The binder covered a mixed surface on the toxin CcdB: a charged strand and loop on one side and, beside them, the amino terminus and a short helix leading into a largely nonpolar strand.

Target sequence: MARFDVHRDRDGSLLLDVQTDSLPYLAIRLMVPLFAIEVAPHPLIATLNPVFQFAGGEVAMMTQYAGAVPQKVLGPVLGSLAAEACAIGRALDMLITGI

Starting antibody Fv: VH: EVKLHQSGAELVNPGASVKISCKAPGYTKKNSVIEWVKQRPGHGLEWIGEIIALINLTNYNEKFKDKATFTADTSSNTAYMQLSSLTSDDSAVYYCAKDWFDYWGQGTTVTVSS VL: DIELTQSPSSMYASLGERVTITCKASQDISNYLNWFQQKPGKSPKTLIYHADSLADGVPSRFSGSGSGQDYSLIISSLEFEDMGIYYCLQDYKLPLTFGGGTKLELK

This is the structural model for those sequences.
Amino acid sequence: MARFDVHRDRDGSLLLDVQTDSLPYLAIRLMVPLFAIEVAPHPLIATLNPVFQFAGGEVAMMTQYAGAVPQKVLGPVLGSLAAEACAIGRALDMLITGI
Amino acid sequence: EVKLHQSGAELVNPGASVKISCKAPGYTKKNSVIEWVKQRPGHGLEWIGEIIALINLTNYNEKFKDKATFTADTSSNTAYMQLSSLTSDDSAVYYCAKDWFDYWGQGTTVTVSS
Amino acid sequence: DIELTQSPSSMYASLGERVTITCKASQDISNYLNWFQQKPGKSPKTLIYHADSLADGVPSRFSGSGSGQDYSLIISSLEFEDMGIYYCLQDYKLPLTFGGGTKLELK
Repeated sequence: MARFDVHRDRDGSLLLDVQTDSLPYLAIRLMVPLFAIEVAPHPLIATLNPVFQFAGGEVAMMTQYAGAVPQKVLGPVLGSLAAEACAIGRALDMLITGI
Repeated sequence: EVKLHQSGAELVNPGASVKISCKAPGYTKKNSVIEWVKQRPGHGLEWIGEIIALINLTNYNEKFKDKATFTADTSSNTAYMQLSSLTSDDSAVYYCAKDWFDYWGQGTTVTVSS
Repeated sequence: DIELTQSPSSMYASLGERVTITCKASQDISNYLNWFQQKPGKSPKTLIYHADSLADGVPSRFSGSGSGQDYSLIISSLEFEDMGIYYCLQDYKLPLTFGGGTKLELK
């Protein structure tokens, strides 16, 4: 389990793992939902809700919906957004610190 | 025991295509993940791929990406797998499963004539 | 792809025996390991998910353990109805992969 992995849950919802790799064995992980752009709530705030290419489509990072998710309810890793680390970091910083 | 209902057995010629249906009871979730699994006689289970029906996102095992195509009709709670360009290696029992393998279909036997 | 190696490939056991089936992953799968039972002519049935969580309706004589790369399915006291083939499955990363199976037969 690694930071920036994208999991699906039992309902097929996409969850981005934003927890540090220094805490890999915690039973609870900080996750951010990724919504397909077609169904994402609007308006999107550019820095807070970056849009990424994933699995052949566009997904919005819904940073303000971040939440604690037990590992047992996470599904398989579908891919990684590690290449987007800077944009993900800026979104989290905007939410948490306002910078 | 709740079971998914799959379409019946198929006897087909090499090079043909077959489409297998997988229908969940109406009281089950309509927008969920459907898994497809292959089982050859005397062999184990092999994951073909999945469809996330709500967003129509498909994930294929690379081994099957040119063999299998998934679709879903959420209004009828039915998923489909089409197998193309059939060969004798495609003769197997094919299962669908739903909700992290909590529900399995009865299996569909596909026999490709030699 | 993550490879799962089940051991043994087949075994005989007596009623009432404690049975252990193992599954070794080619890498750490963080407890994303599931166990299934398949009886002859039937579809597979989920027994254990996430290494050690018992699925609904599964008798308490079944349990799972392990972590990292090494996992086990345990039947504390074998019953006649437990005969069949057992499979492990990793759902840590795509593609999902199954172990080769373990056939459990009455001694």

Residues are numbered sequentially along each chain rather than by an antibody scheme. HC and LC mark the binder's heavy and light chains, and unprefixed residues belong to the target. All structures and binding effects described here were computed, not measured. Each variant was built on and compared with the baseline, the best design up to that point.

LC D52N + LC S53K was predicted to bind far more weakly. In CDR-L2, LC S53 had hydrogen-bonded to K72, while LC D52 had no steady contact. The variant could not be placed reliably on the target. Adding positive charge near a lysine may have caused repulsion, though the two replacements could not be separated.

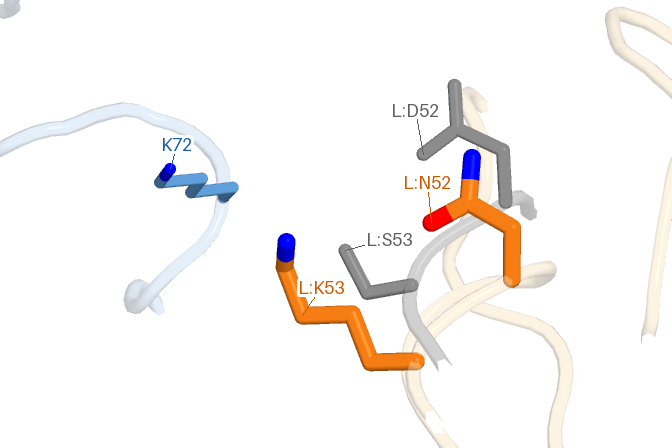
LC D52N and LC S53K near K72, with old side chains gray, new ones orange and target residues blue. These views use one predicted model apiece and draw its polar contacts as dashes; the discussion ignores those that don't recur across predictions.

With HC E50T + LC D52T, predicted affinity fell sharply. HC E50 in CDR-H2 had packed against R8 and formed a salt bridge with it, which a short, neutral threonine cannot do. That loss was a plausible cause, but the modelled complex was too uncertain to read, and LC D52 had changed too.

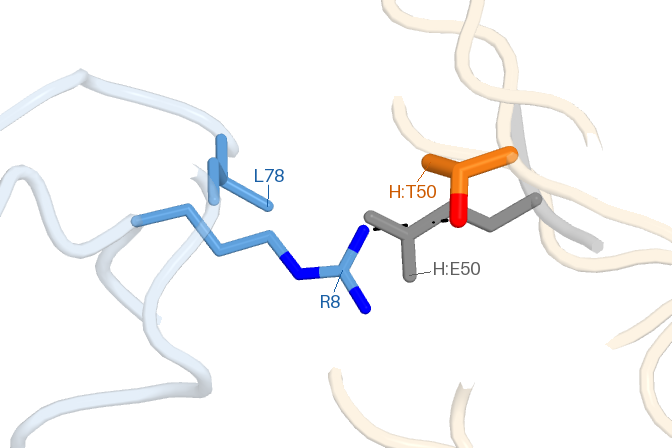
HC E50T with R8 and L78.

LC D28F + LC L96F was expected to be a weaker binder. LC D28 had made no lasting contact, whereas LC L96 in CDR-L3 had rested on P76. A phenyl ring may have crowded the proline, although no dependable binding geometry emerged to show this.

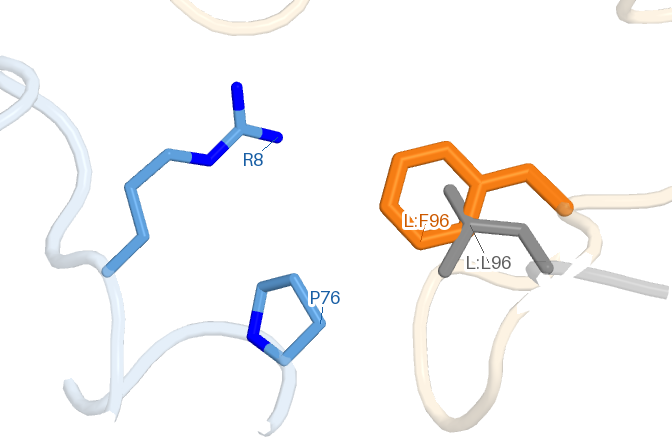
LC L96F with R8 and P76.

HC I52Y alone was predicted to diminish binding greatly. The CDR-H2 isoleucine had fitted against R8 and G12, and with tyrosine the binder's position became uncertain. Packing against glycine brings a side chain close to the target backbone, probably leaving little room for a rigid ring.

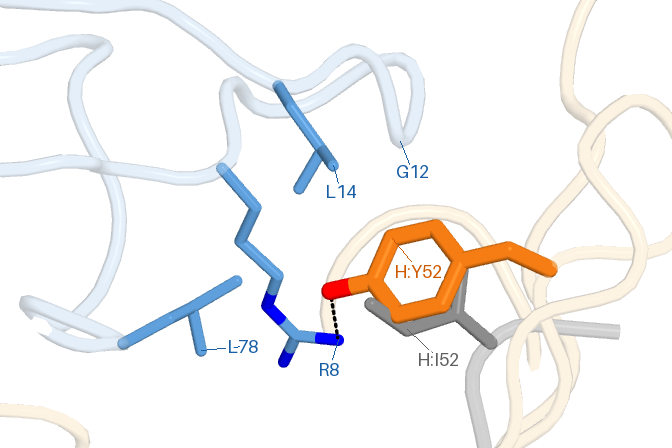
HC I52Y with R8, G12, L14 and L78.

HC E35Q + HC N59M left predicted affinity about the same. The neutral glutamine in CDR-H1 gave up a salt bridge and only grazed R8. Methionine packed against L78, which the asparagine had merely brushed, and HC I55 reached A36. Gains and losses may have cancelled, and the baseline stayed.

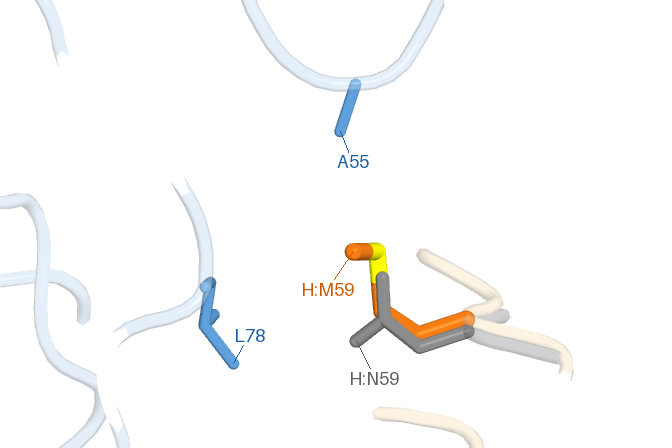
HC N59M with A55 and L78.

The variant HC V33Q + LC Y32N was predicted to bind more weakly. HC V33 had lain against R8, while LC Y32 in CDR-L1 had covered M1 and L74 and hydrogen-bonded to the Q71 backbone. Both replacements put polar amides at packing positions, but without a trustworthy model of the complex, neither could be singled out.

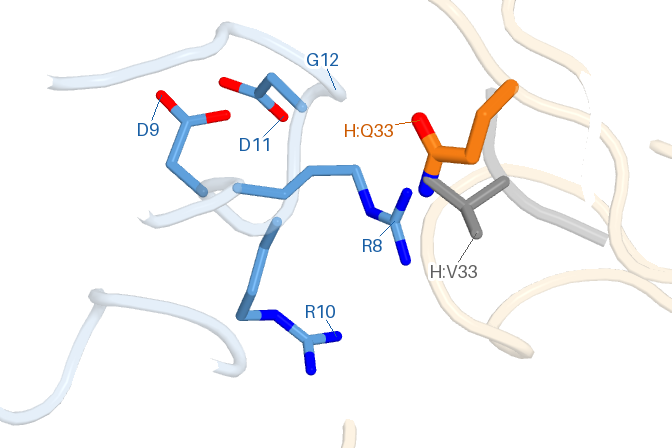
HC V33Q with the target stretch from R8 to G12.

HC W100M + LC K93R was predicted to boost binding, and both replacements entered the baseline. In CDR-H3, methionine kept the tryptophan's contacts with R10 and G75 but lost V73 and L74. In CDR-L3, the lysine had only skimmed P76 and V77, whereas arginine packed against V77 and formed a salt bridge with D5. Arginine's reach and broad charged group offered a likely explanation, though it was not tested alone.

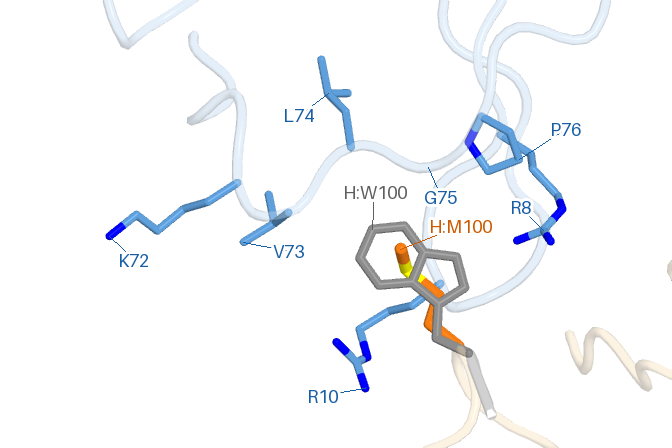
HC W100M with R8, R10 and the stretch from K72 to P76.

Predicted binding was essentially unchanged by HC T28L. Neither threonine nor leucine at this CDR-H1 position engaged the target steadily, and the replacement was not kept.

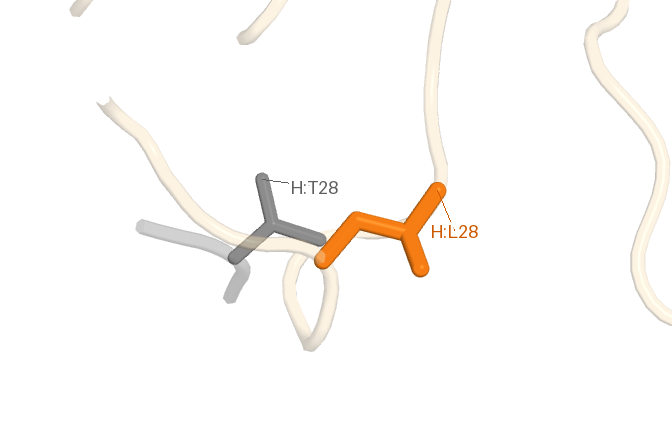
HC T28L, with no target residue close enough to be drawn.

For HC L57M + LC Y32L, predicted affinity fell. Methionine in CDR-H2 extended the leucine's contact with A55 to L14, F54 and L78, and new hydrogen bonds appeared elsewhere, to the D11 and K72 backbones. However, LC L32 hardly reached M1 and L74 and could not reproduce the tyrosine's hydrogen bond to Q71. That loss may have outweighed the additions.

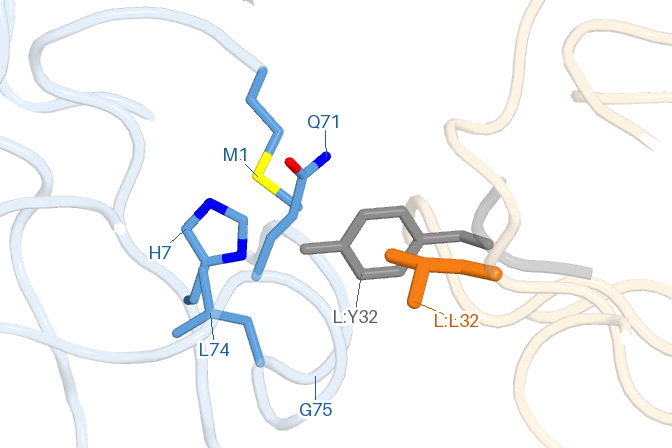
LC Y32L with M1, H7, Q71, L74 and G75.

HC D102G + LC Y32K was expected to be a stronger binder and became the baseline. Glycine removed a CDR-H3 salt bridge with R10. Lysine traded the tyrosine's packing for hydrogen bonds to the backbones of Q71, K72 and L74. Carbonyls exposed at the end of a helix suit an ammonium group, so this may have driven the gain, although the pair was only tested together. Meanwhile, the salt bridge to D11 passed from HC K29 to HC K30, and LC L94 gained a backbone hydrogen bond with V77.

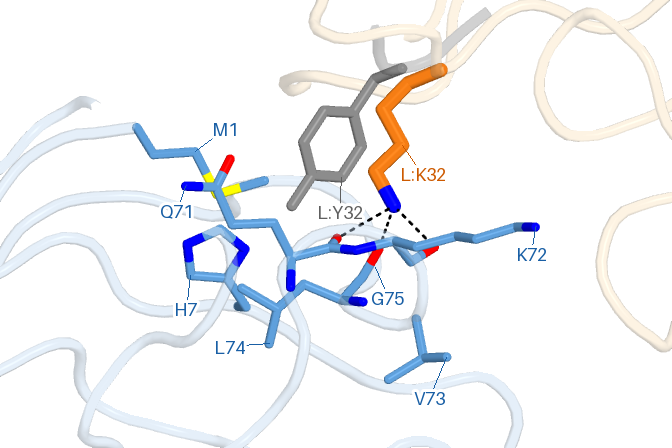
LC Y32K with M1, H7 and the stretch from Q71 to G75.

HC I52L was predicted to diminish binding. Leucine left R8 and G12 and made only glancing contact with L14 and L78. The binder shifted, giving HC I55 new contacts from F54 to G57 but costing HC E50's packing against R8, LC H50's against K72 and LC K32's bond to L74. Since leucine and isoleucine are isomers, shape seemed to matter here beyond size.

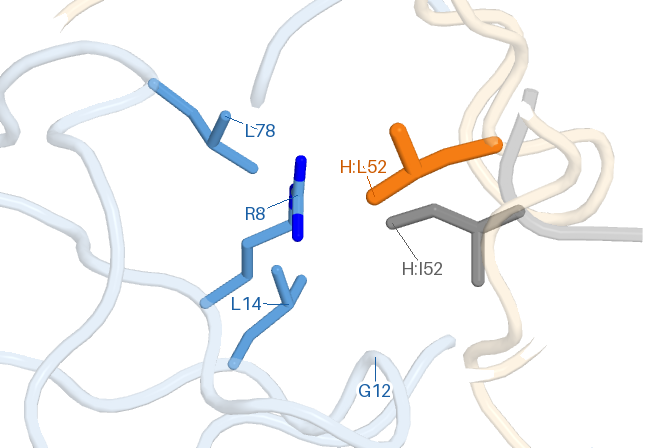
HC I52L with R8, G12, L14 and L78.

Predicted affinity fell steeply with LC K32W. Tryptophan lay against L74 and G75 but made none of the lysine's backbone hydrogen bonds. LC R93 also lost D5 and V77, and HC K30 lost D11. This single replacement supported the inference that the helix end favored a long, flexible hydrogen-bond donor over bulk.

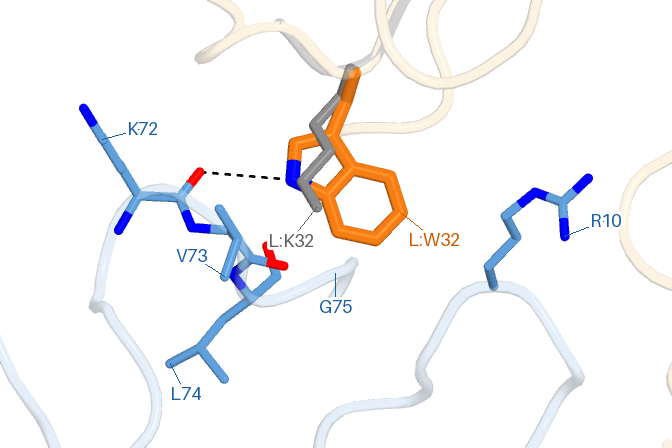
LC K32W with R10 and K72 to G75, the old binder laid onto the new pose.

LC L94I was predicted to bind far more tightly and was carried forward. Isoleucine in CDR-L3 kept the packing against L78 and the backbone hydrogen bond with V77, but no longer packed against P76, and the salt bridge between HC K30 and D11 disappeared. These contacts did not explain the gain. Possibly the beta-branched side chain favored the extended backbone needed to pair with the target strand.

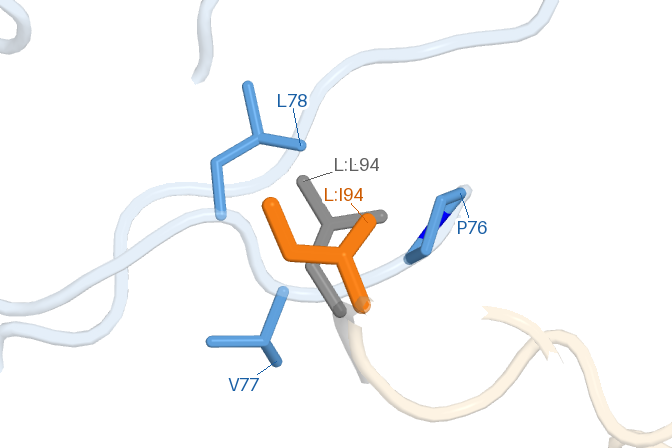
LC L94I with P76, V77 and L78.

HC I52M + HC I55V made little difference to predicted affinity and was not adopted. Methionine preserved the contacts with R8 and G12 and added L14, while valine kept A36 and exchanged L14 for V39. Neighboring CDR-H2 residues gained contacts, but LC K32 lost its bond to Q71. Unlike leucine, flexible methionine could apparently fill the isoleucine's place, at least alongside this valine.

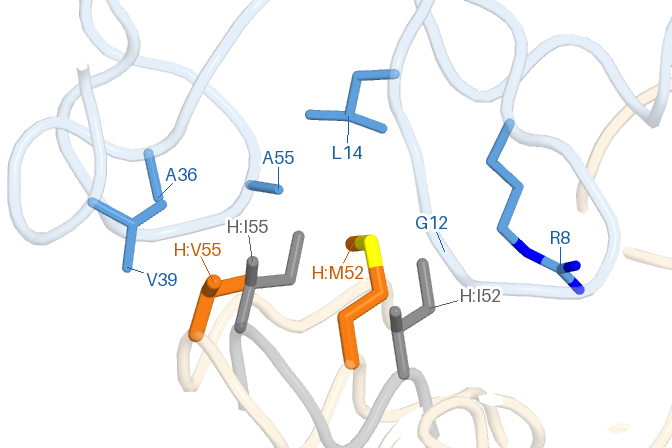
HC I52M and HC I55V with R8, G12, L14, A36, V39 and A55.

LC Y92W was expected to be a weaker binder. Tryptophan in CDR-L3 retained the packing against M1 and the backbone pairing with V77, but lost the hydrogen bond to the M1 backbone. This suggested that the tyrosine's hydroxyl mattered alongside its ring.

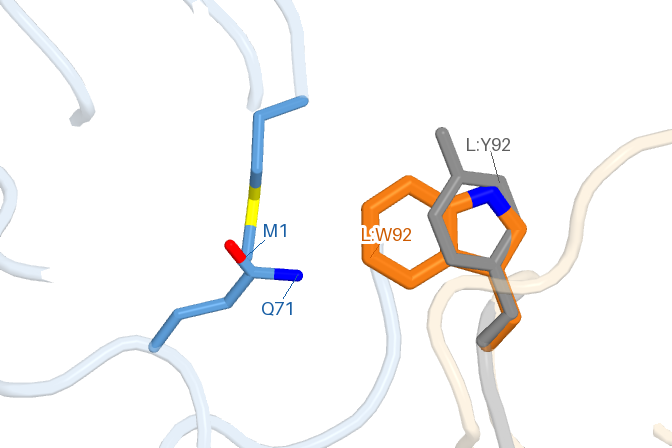
LC Y92W with M1 and Q71.

With LC S30D + LC D91A, predicted affinity held about level, and the baseline stood. LC S30 had only brushed M1, whereas aspartate packed against Q71 and hydrogen-bonded to it. LC position 91 remained marginal to G75 and P76. Possibly offsetting the new bond, LC K32 exchanged its hydrogen bonds to K72 and L74 for packing against L74, and LC H50 lost K72.

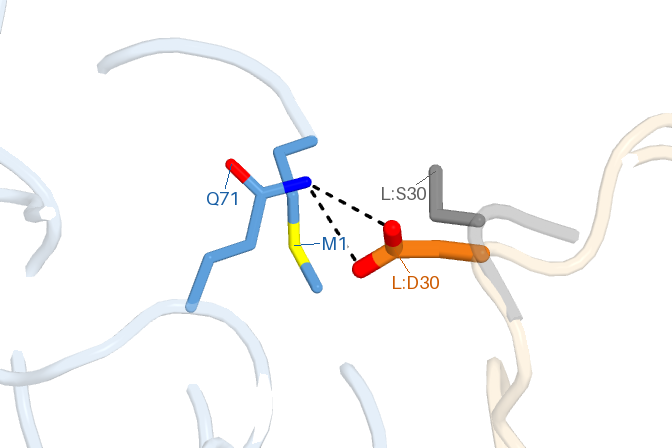
LC S30D with M1 and Q71.

The best design overall combined HC W100M + HC D102G + LC Y32K + LC K93R + LC L94I. It was predicted to bind far more tightly than the starting antibody, with a confidently modelled interface.

Final design: VH: EVKLHQSGAELVNPGASVKISCKAPGYTKKNSVIEWVKQRPGHGLEWIGEIIALINLTNYNEKFKDKATFTADTSSNTAYMQLSSLTSDDSAVYYCAKDMFGYWGQGTTVTVSS VL: DIELTQSPSSMYASLGERVTITCKASQDISNKLNWFQQKPGKSPKTLIYHADSLADGVPSRFSGSGSGQDYSLIISSLEFEDMGIYYCLQDYRIPLTFGGGTKLELK

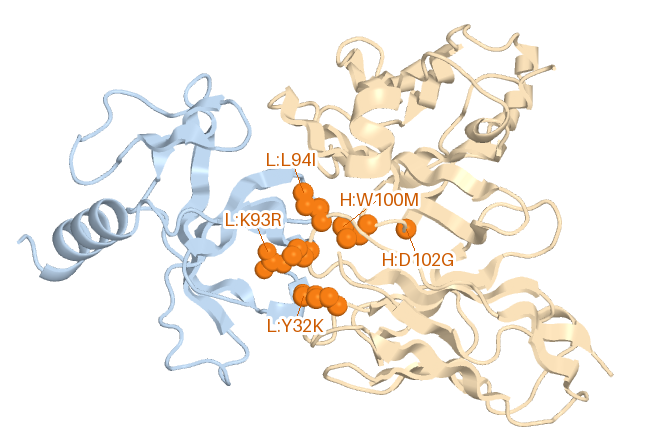
The final complex, with the target pale blue, the binder pale orange and side chains that differ from the start as orange spheres.

On the charged side of this target, the predictions favored surrounding R8 with acids at HC E35 and HC E50 and compact nonpolar residues at HC V33 and HC I52. R10 was met by a salt bridge from HC D99 and packing from HC M100, so the acid at HC position 102 appeared dispensable.

On the other side, they favored lysine at LC position 32 for the backbone of Q71, K72 and L74, and a small, neutral hydrogen-bonding partner, LC S53, for the K72 side chain. CDR-L3 did best with tyrosine at 92 for M1, arginine at 93 for D5, isoleucine at 94 beside V77 and L78, and leucine at 96 over P76.

The clearest replacements to avoid were tyrosine or leucine at HC position 52 and tryptophan at LC positions 32 or 92. Paired replacements also cautioned, less firmly, against removing HC E50, enlarging LC L96 or adding positive charge beside K72. Overall, the predictions favored close fit and well-placed backbone hydrogen bonds over larger side chains.